The target, a putative pre-16S rRNA nuclease from Alphaproteobacteria (possibly one domain of it), has this sequence: MRQTLSPGDRVIGIDFGDRKIGLAISDGLRTVASPIETLVRGKRFADDVPRLREVFAERDVKAIVLGWPLQMDGTPGPRCQATIAFARNLRTLAGIDLPTLLWDERLTSSMVEKFLIGEMDMTRGKRRKIVDQMAAVVILQSALDAL
The binder, a minibinder of 89 residues, starts from this sequence: QLIKDFDFDKEDFEDLESNPYDLYLMDIKVGDKTLWANIIPVENPEEKKAYILLDSDDDGLSKFSPEQIEKIIEILEEILEENGIERIR

Folding the sequences together gives this model.
């Protein structure tokens, strides 16, 4: 993402999961990531298009940081294939054709889960929900810090 | 019981052949338990190939027997084949 972003342009971070799409947004200075929402996926990508378009339009988004879920040994697997399909569907089905940076997700969920175990007494289901909500923020914040 | 190990709407697959790029997510009910299946197309749509990725809440897939999981995959694979799509392992 070497570009063409102007002052005030904002970036969306996306965690595309098996059942949910996590969304995070940068501030106008692109220094801090914060959560937007977690969408529960519909049966098909087309079911999610209206809400995705709304989220992007409301925030005048100019670029995407999309999680890249490499396996622990550093190789792509089925989740990376799903991520590729999602990125393609954003362009071709939702009409969201923005510069997209793929960001390595390895250990993101484990790091958040380890933090939650050490900080809170929570059920397994509650921990999973919090991990899902934080993943997009961690993905986006990590990219903002490195750029 | 075994014949009704899982429940999903066959209409969920009606447009699969004409939309090979689309991502499918479906809930599958097995008794009182639920899992979901992602049908994930390969990057090149002309290959007409897809992955099946199963997952569930809580303890994940461990709450289902290996026989149940294998049967679910077999039926999903048959549905994919009916729509001209080969499953990738």
């Amino acid at each position: 993402m070497r570009q063409t972003l102007s002052p005030g342009d904002r970036v969306i971070g996306i965690d595309f999961g098996d059942r949910k799409i996590g969304l995070a947004i940068s501030d106008g200075l692109r220094t801090v990531a914060s959560p937007i929402e977690t969408l529960v996926r519909g049966k098909r990508f087309a079911d999610d298009v209206p809400r995705l378009r709304e989220v992007f339009a409301e925030r005048d988004v100019k670029a995407i940081v999309l999680g890249w879920p490499l396996q622990m040994d550093g190789t792509p697997g089925p989740r990376c294939q799903a991520t590729i399909a999602f990125a393609r569907n954003l362009r071709t089905l939702a009409g969201i054709d923005l510069p997209t940076l793929l960001w390595d997700e390895r250990l993101t969920s484990s790091m958040v889960e380890k933090f939650l175990i050490g900080e809170m007494d929570m059920t397994r289901g509650k921990r999973r929900k919090i991990v899902d909500q934080m993943a997009a923020v961690v993905i986006l914040q990590s990219a903002l810090d490195a750029l | 019981q075994l014949i009704k190990d899982f429940d999903f709407d066959k209409e969920d697959f009606e447009d699969l052949e004409s939309n090979p790029y689309d991502l499918y997510l479906m809930d599958i009910k097995v008794g009182d338990k639920t899992l979901w299946a992602n049908i994930i197309p390969v990057e090149n749509p002309e290959e007409k190939k897809a992955y099946i990725l199963l997952d569930s809440d809580d303890d994940g897939l461990s709450k289902f027997s290996p026989e149940q999981i294998e049967k679910i995959i077999e039926i999903l694979e048959e549905i994919l084949e009916e729509n001209g799509i080969e499953r990738i392992r």

Where does the binder sit? It covers a helical surface of the target that includes Phe45, Pro78, Gln81, Ala82, Ala85, Phe86, Arg88, Asn89 and Leu93, with Phe16 on a strand nearby. Beside this mostly greasy patch run loops carrying Arg19, Arg41, Lys43 and Arg44, which are positive, and Asp18, which is negative. The structures are computed models, and every effect on binding reported here is a calculated interface score, not a laboratory result. Each mutant is compared with the working design, meaning the best-ranked one so far.

What does D55S do, when the binder's Asp55 lies on a strand close to the target's Asp18, a like charge, while also forming a salt bridge with the target's Arg128? The mutant ranks far better and becomes the working design. Ser55 now hydrogen-bonds to Asp18 and packs against it. Removing the repulsion between two acids probably matters more than losing the salt bridge. Elsewhere, the backbone of binder Leu23 gains a hydrogen bond to Asn89, while Asp22 loses its bond to the backbone of Phe45.

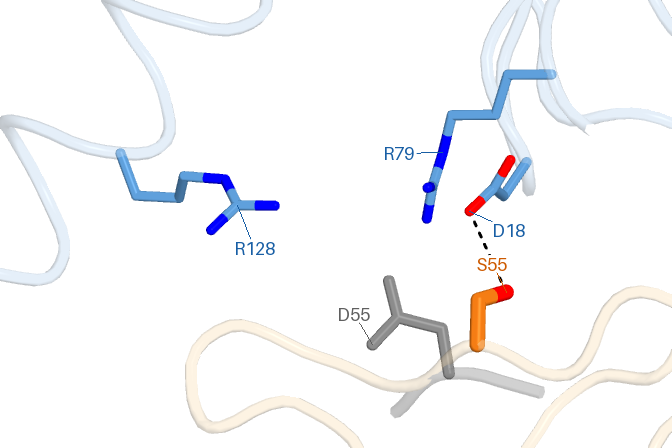
D55S in close-up, with the old side chain in gray, the new one in orange and the target's Asp18, Arg79 and Arg128 in blue. The close-ups each come from a single predicted structure, whose polar contacts are dashed; some don't hold up in repeat predictions, and the text doesn't count them.

What if four positions change together, as Y21V/Y24W/E43F/L53I? In the working design, Tyr21 and Glu43 reach the target through backbone hydrogen bonds, to Asn89 and Arg88 respectively. Tyr24 packs on Arg44, and Leu53 on Pro78. The mutant ranks far worse, so the working design stays. The model finds no reliable placement for the new side chains, so the contacts cannot say which replacement does the harm.

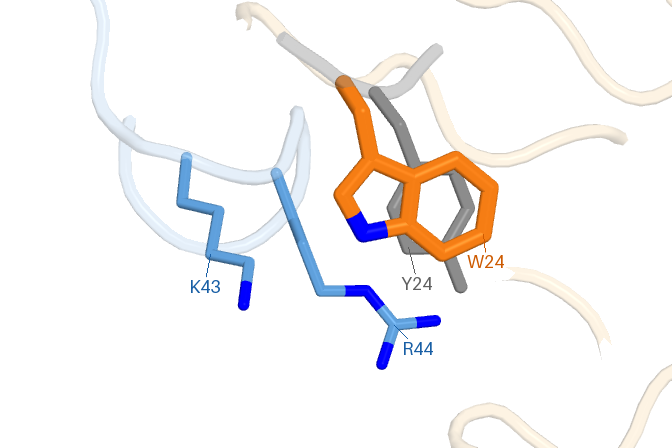
Y24W in close-up, with the target's Lys43 and Arg44.

Can I40L/D58E keep the contacts of two quite similar residues? Ile40, on a strand, packs on the target's Gln81 and Ala82, and Asp58, in a loop, forms a salt bridge with Arg128. This mutant also ranks far worse and is set aside. Leu40 keeps Ala82 but loses Gln81, Glu58 holds no steady contact, and binder Pro41 leaves Ala85. Leucine's different branching may fit this surface less well, though the pair does not separate the two effects.

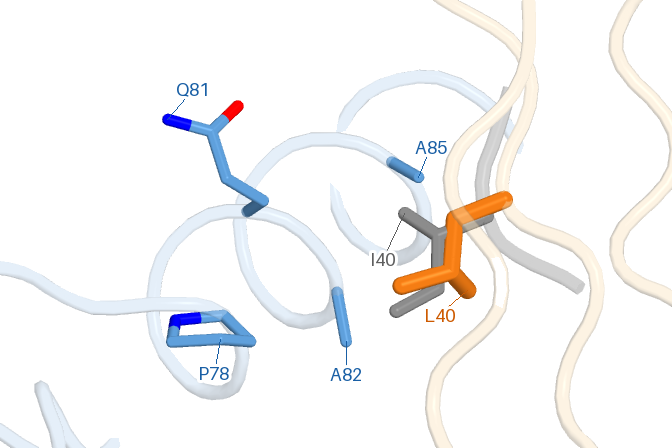
I40L in close-up, with the target's Pro78, Gln81, Ala82 and Ala85.

How does the positive loop region respond to L25K/D27N? Leu25 packs on the target's Arg19 and Arg41 and pairs with Lys43 backbone to backbone, while Asp27 makes a salt bridge with Arg19. The result ranks far worse, and the working design is unchanged. No dependable pose emerges. A likely reason is charge: the pair adds a positive side chain and removes a negative one beside target residues that are already positive.

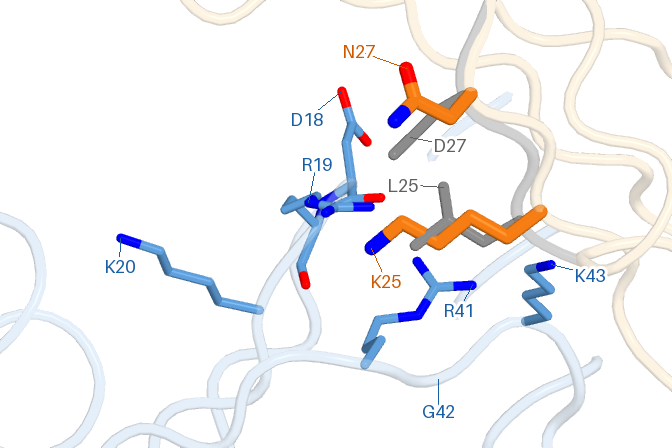
L25K and D27N, laid onto the earlier design's pose, with the target's Asp18, Arg19, Lys20, Arg41, Gly42 and Lys43.

What about L23F/D27R/N38S/S55Q? Leu23 sits among Phe16, Ala85 and Phe86 and has backbone hydrogen bonds to Phe45 and Asn89. Asp27 holds Arg19, Asn38 bonds to the backbone of Asp18 and to Arg41, and Ser55 meets Asp18. Predicted binding ranks far worse, and the mutant is dropped. The new side chains are not placed with confidence. Arg27 would put like charge near Arg19, a plausible part of the problem, but four replacements share the result.

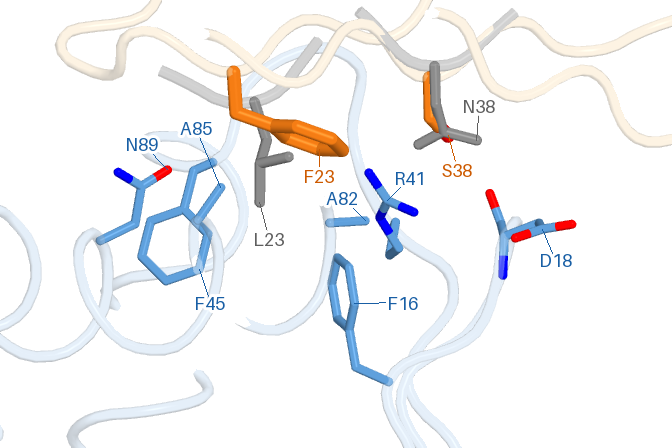
L23F and N38S, laid onto the earlier design's pose, with the target's Phe16, Asp18, Arg41, Phe45, Ala82, Ala85 and Asn89.

Does Y24Q/S62E change much, given that Tyr24 packs on the target's Arg44 and Ser62 has no steady contact? It ranks better, and Gln24 and Glu62 enter the working design. Gln24 makes only slight contact with Lys43 and Arg44, and Glu62 touches nothing steadily. Nearby acids rearrange: Asp15 moves its salt bridge from Arg44 to Lys43, Glu17 takes up Arg44, and Asp12 lets go of Lys43. Binder Glu43 also packs on Ile84. That reshuffling may contribute, but the contacts do not settle which replacement helps.

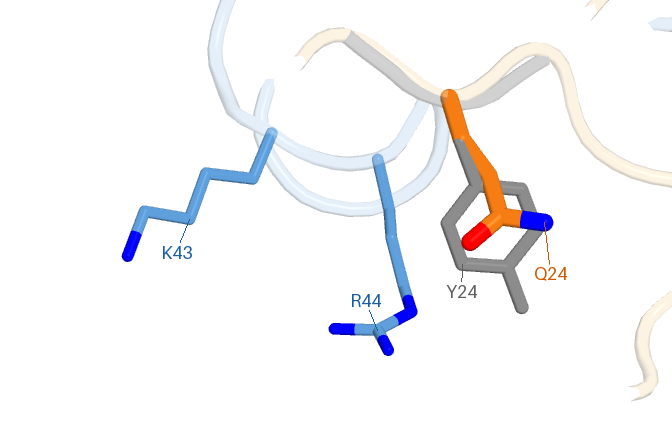
Y24Q in close-up, with the target's Lys43 and Arg44.

What follows from Y21R/I40L? Tyr21 uses its backbone to hydrogen-bond to Arg88 and Asn89, and Ile40 still packs on Gln81 and Ala82. The mutant ranks far worse, leaving the working design as it was. Neither new side chain has a trustworthy position. Arg21 would bring positive charge near the target's Arg88, which may hurt, but Leu40 is present too.

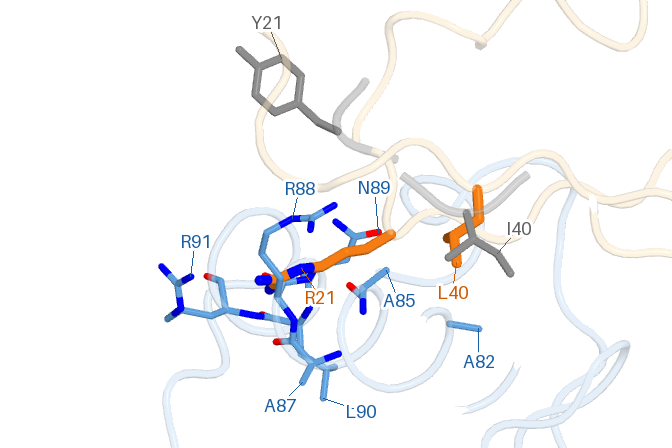
I40L and Y21R, laid onto the earlier design's pose, with the target's Ala82, Ala85, Ala87, Arg88, Asn89, Leu90 and Arg91.

Is there room for larger aromatic groups, as in L23F/L25W/L53W/D59E? Leu23 fills the greasy patch, Leu25 lies over Arg19 and Arg41, Leu53 packs on Pro78, and Asp59 has no steady contact. The answer ranks far worse, and nothing is carried forward. The modelled contacts become unreliable at all four positions. Bulk is a reasonable suspect, since three leucines give way to larger rings, but no single one can be blamed.

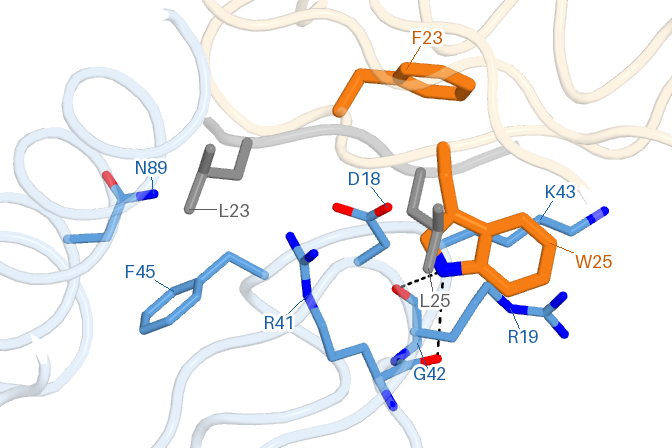
L25W and L23F in close-up, with the target's Asp18, Arg19, Arg41, Gly42, Lys43, Phe45 and Asn89.

What happens with L23D/W36V/I39K/I40L? Leu23 packs on Phe16, Ala85 and Phe86, Trp36 lies on Arg19, Ile39 has no steady contact, and Ile40 covers Gln81 and Ala82. This combination ranks far worse, so the working design stands. Its contacts cannot be read with confidence. Asp23 would place a charge against greasy target side chains, a likely cost, though the other three replacements may add to it.

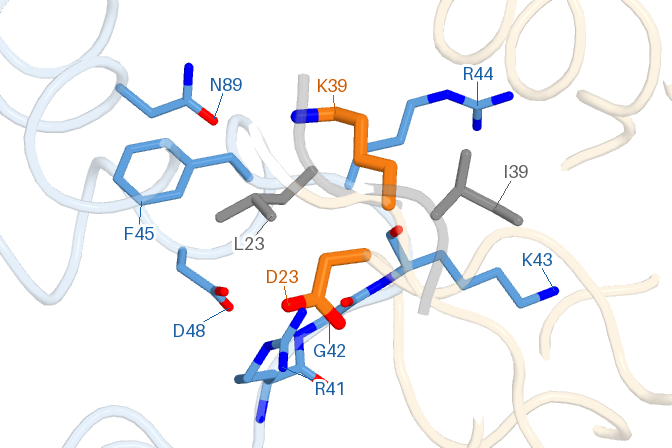
L23D and I39K, laid onto the earlier design's pose, with the target's Arg41, Gly42, Lys43, Arg44, Phe45, Asp48 and Asn89.

How does Y21E/D22E/V42G/K71R fare? Tyr21 and Val42 contact the target through backbone hydrogen bonds, Asp22 only brushes Arg44, Asn89 and Leu93, and Lys71 has no steady contact. It ranks better, and all four replacements join the working design. Glu22 now forms a salt bridge with Arg44, packs on Arg44, Phe45 and Leu93, and bonds to the backbone of Phe45 and Ala46. Its longer acidic side chain probably helps it reach them. Glu21 keeps its backbone bond to Asn89, and Gly42 keeps its own to Arg88. In exchange, Asp15 and Glu17 lose their salt bridges. The group shares the credit.

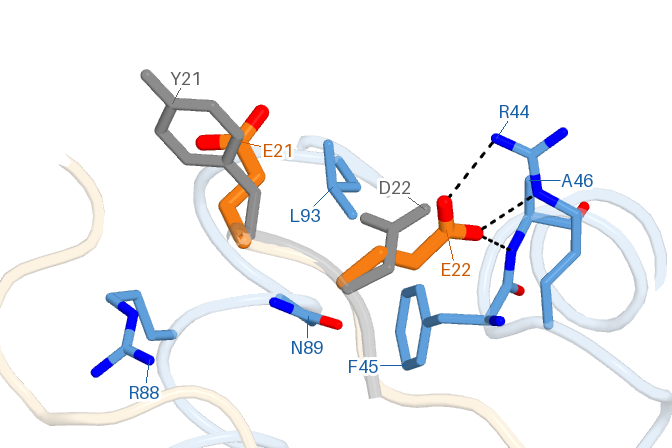
D22E and Y21E in close-up, with the target's Arg44, Phe45, Ala46, Arg88, Asn89 and Leu93.

Does the shape of a greasy side chain matter in L25I, where Leu25 packs on Arg19 and Arg41 and pairs with the backbone of Lys43? The mutant ranks about the same, and the working design keeps Leu25. Ile25 reproduces all of those contacts, which probably explains the result: the two side chains are similar in size and equally nonpolar. Ser55 loses its hydrogen bond to Asp18, while Asp9 gains a salt bridge with Lys43 and Asn19 a hydrogen bond to Arg44.

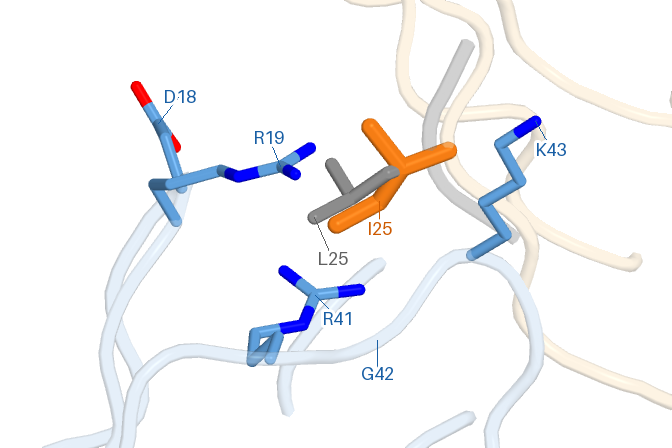
L25I in close-up, with the target's Asp18, Arg19, Arg41, Gly42 and Lys43.

What does P41Q/E43Y do at the edge of the interface? Pro41 only grazes the target's Ala85 and Arg88, and Glu43 offers Arg88 a backbone hydrogen bond. The pair ranks far worse and is not kept. The model gives neither new residue a firm position, and such modest starting contacts do not explain so large a drop.

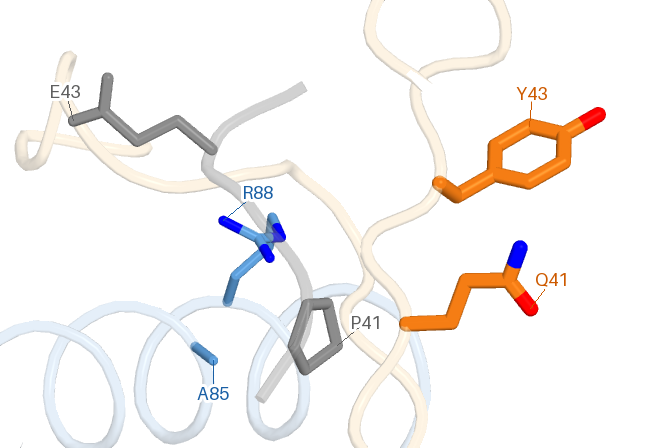
E43Y and P41Q, laid onto the earlier design's pose, with the target's Ala85 and Arg88.

Can tryptophan take over from asparagine in E14S/N38W? Glu14 has no steady contact, whereas Asn38 hydrogen-bonds to the backbone of Asp18 and to Arg41. The mutant ranks far worse, and the working design remains. No clear pose is available. Trp38 is much bulkier and less polar, so it probably cannot replace Asn38's bonds, although Ser14 changes alongside it.

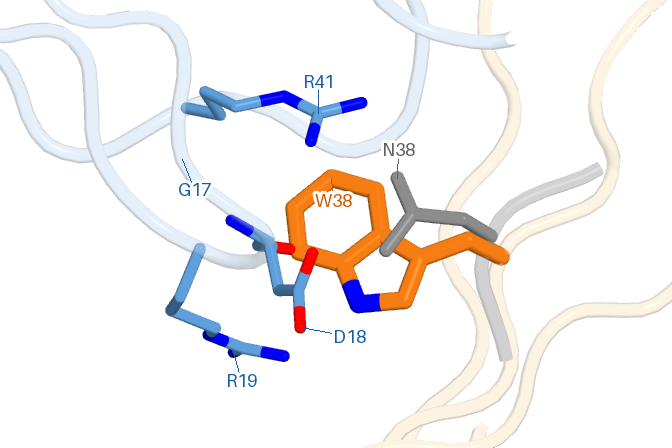
N38W, laid onto the earlier design's pose, with the target's Gly17, Asp18, Arg19 and Arg41.

What if Leu53, which packs on Pro78, becomes charged in E14K/E21W/L53R/D59M? Glu21 bonds to Asn89 through its backbone, and neither Glu14 nor Asp59 has a steady contact. This one ranks worse, and is left behind. Arg53 gains a salt bridge with Asp18 but lies close to Arg79, a like charge, and gives up Pro78. That repulsion may offset the gain. Trp21 keeps the backbone bond, while Ser55 loses its bond to Asp18.

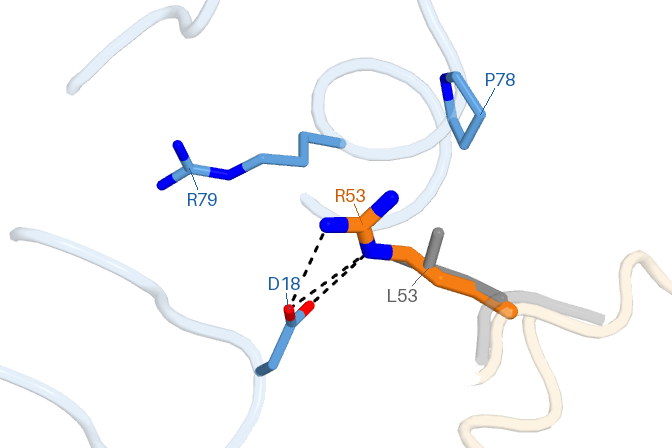
L53R in close-up, with the target's Asp18, Pro78 and Arg79.

Is negative charge alone enough at position 27? D27E tests this where Asp27 forms a salt bridge with the target's Arg19. It ranks far worse, and Asp27 stays. Glu27 has no steady contact despite carrying the same charge, so its extra length probably suits this spot poorly. Glu22 also loses its salt bridge with Arg44 and its contacts with Phe45 and Ala46, even as Pro41 packs on Ala85.

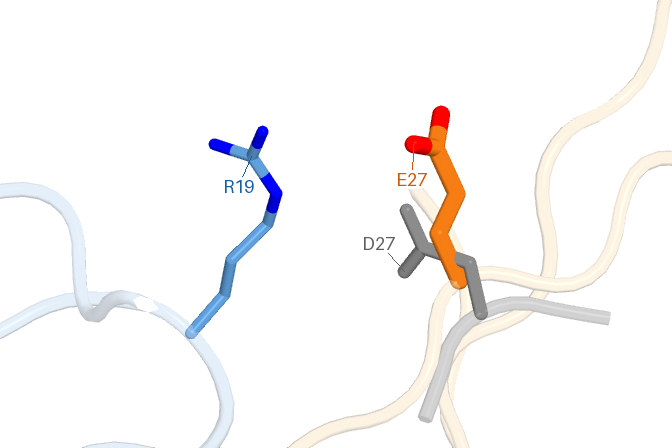
D27E in close-up, with the target's Arg19.

What does K4E/E43L change, when Lys4 has no steady contact and Glu43 meets Arg88 only through its backbone? The ranking is about the same, so the working design is retained. Leu43 keeps the backbone bond and packs on Ile84, and Asp9 gains a salt bridge with Lys43, while Leu23 no longer packs on Asn89. These small gains and losses may roughly cancel.

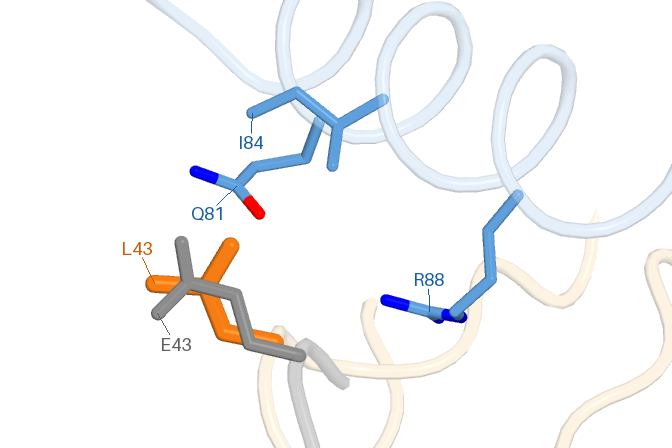
E43L in close-up, with the target's Gln81, Ile84 and Arg88.

And N19Y/E21H/N38D/S55Y? Asn19 brushes Arg44, Glu21 bonds to Asn89 through its backbone, Asn38 bonds to the backbone of Asp18 and to Arg41, and Ser55 bonds to Asp18 and packs on it. The mutant ranks worse and is not adopted. Asp38 gains a salt bridge with Arg41 but loses Asp18, perhaps because the two acids repel. Tyr55 still packs on Asp18 without the hydrogen bond, His21 keeps its backbone bond, and Tyr19 finds no steady contact.

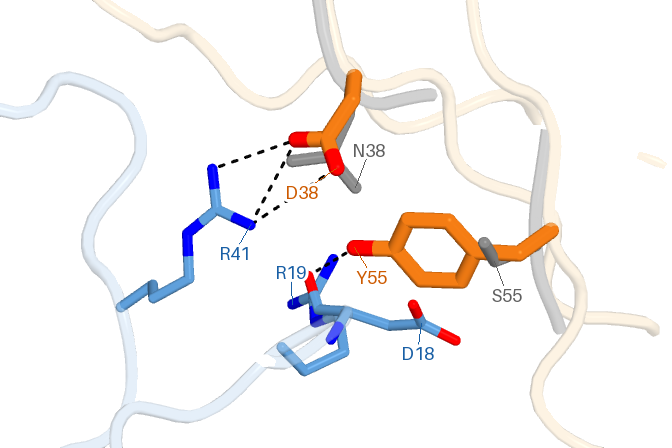
S55Y and N38D in close-up, with the target's Asp18, Arg19 and Arg41.

Which design ranks best overall? It is the one carrying D55S, Y24Q/S62E and Y21E/D22E/V42G/K71R, and it ranks far better than the start: QLIKDFDFDKEDFEDLESNPEELQLMDIKVGDKTLWANIIPGENPEEKKAYILLSSDDDGLEKFSPEQIERIIEILEEILEENGIERIR

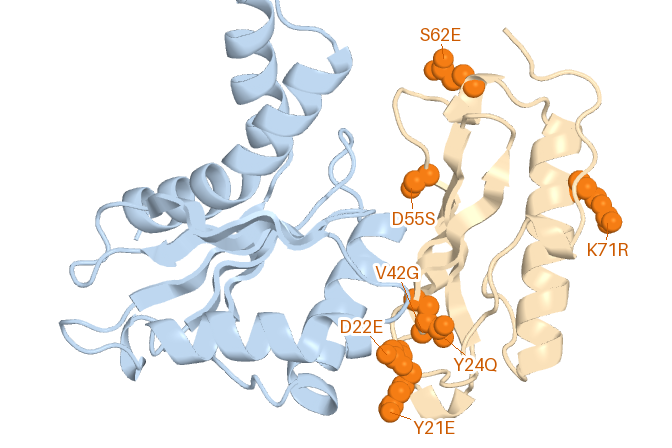
The whole final complex, with the target in pale blue, the binder in pale orange and the side chains that differ from the start as orange spheres.

What does this target want from a binder? The predictions favor a compact nonpolar side chain at 23, against Phe16, Ala85 and Phe86, and another at 25, where leucine and isoleucine rank alike. They favor aspartate at 27 for Arg19, with glutamate a poor substitute even on its own. At 55, a small polar serine beside Asp18 is far preferable to aspartate.

Other preferences are less certain because edits came together. Asparagine at 38, isoleucine at 40 and leucine at 53 belong to the best design, and every mutant that replaces them ranks lower, always with other changes present. Glutamate at 22 gains rich contacts around Arg44, but within a group of four. Positions 21, 42 and 43 meet the target largely through their backbones, so their side chains are harder to judge.

What is best avoided? The predictions speak against acid beside Asp18 at position 55. They also give reason for caution about added positive charge near the target's arginines, charge in the greasy patch, and bulky aromatics in place of the interface leucines.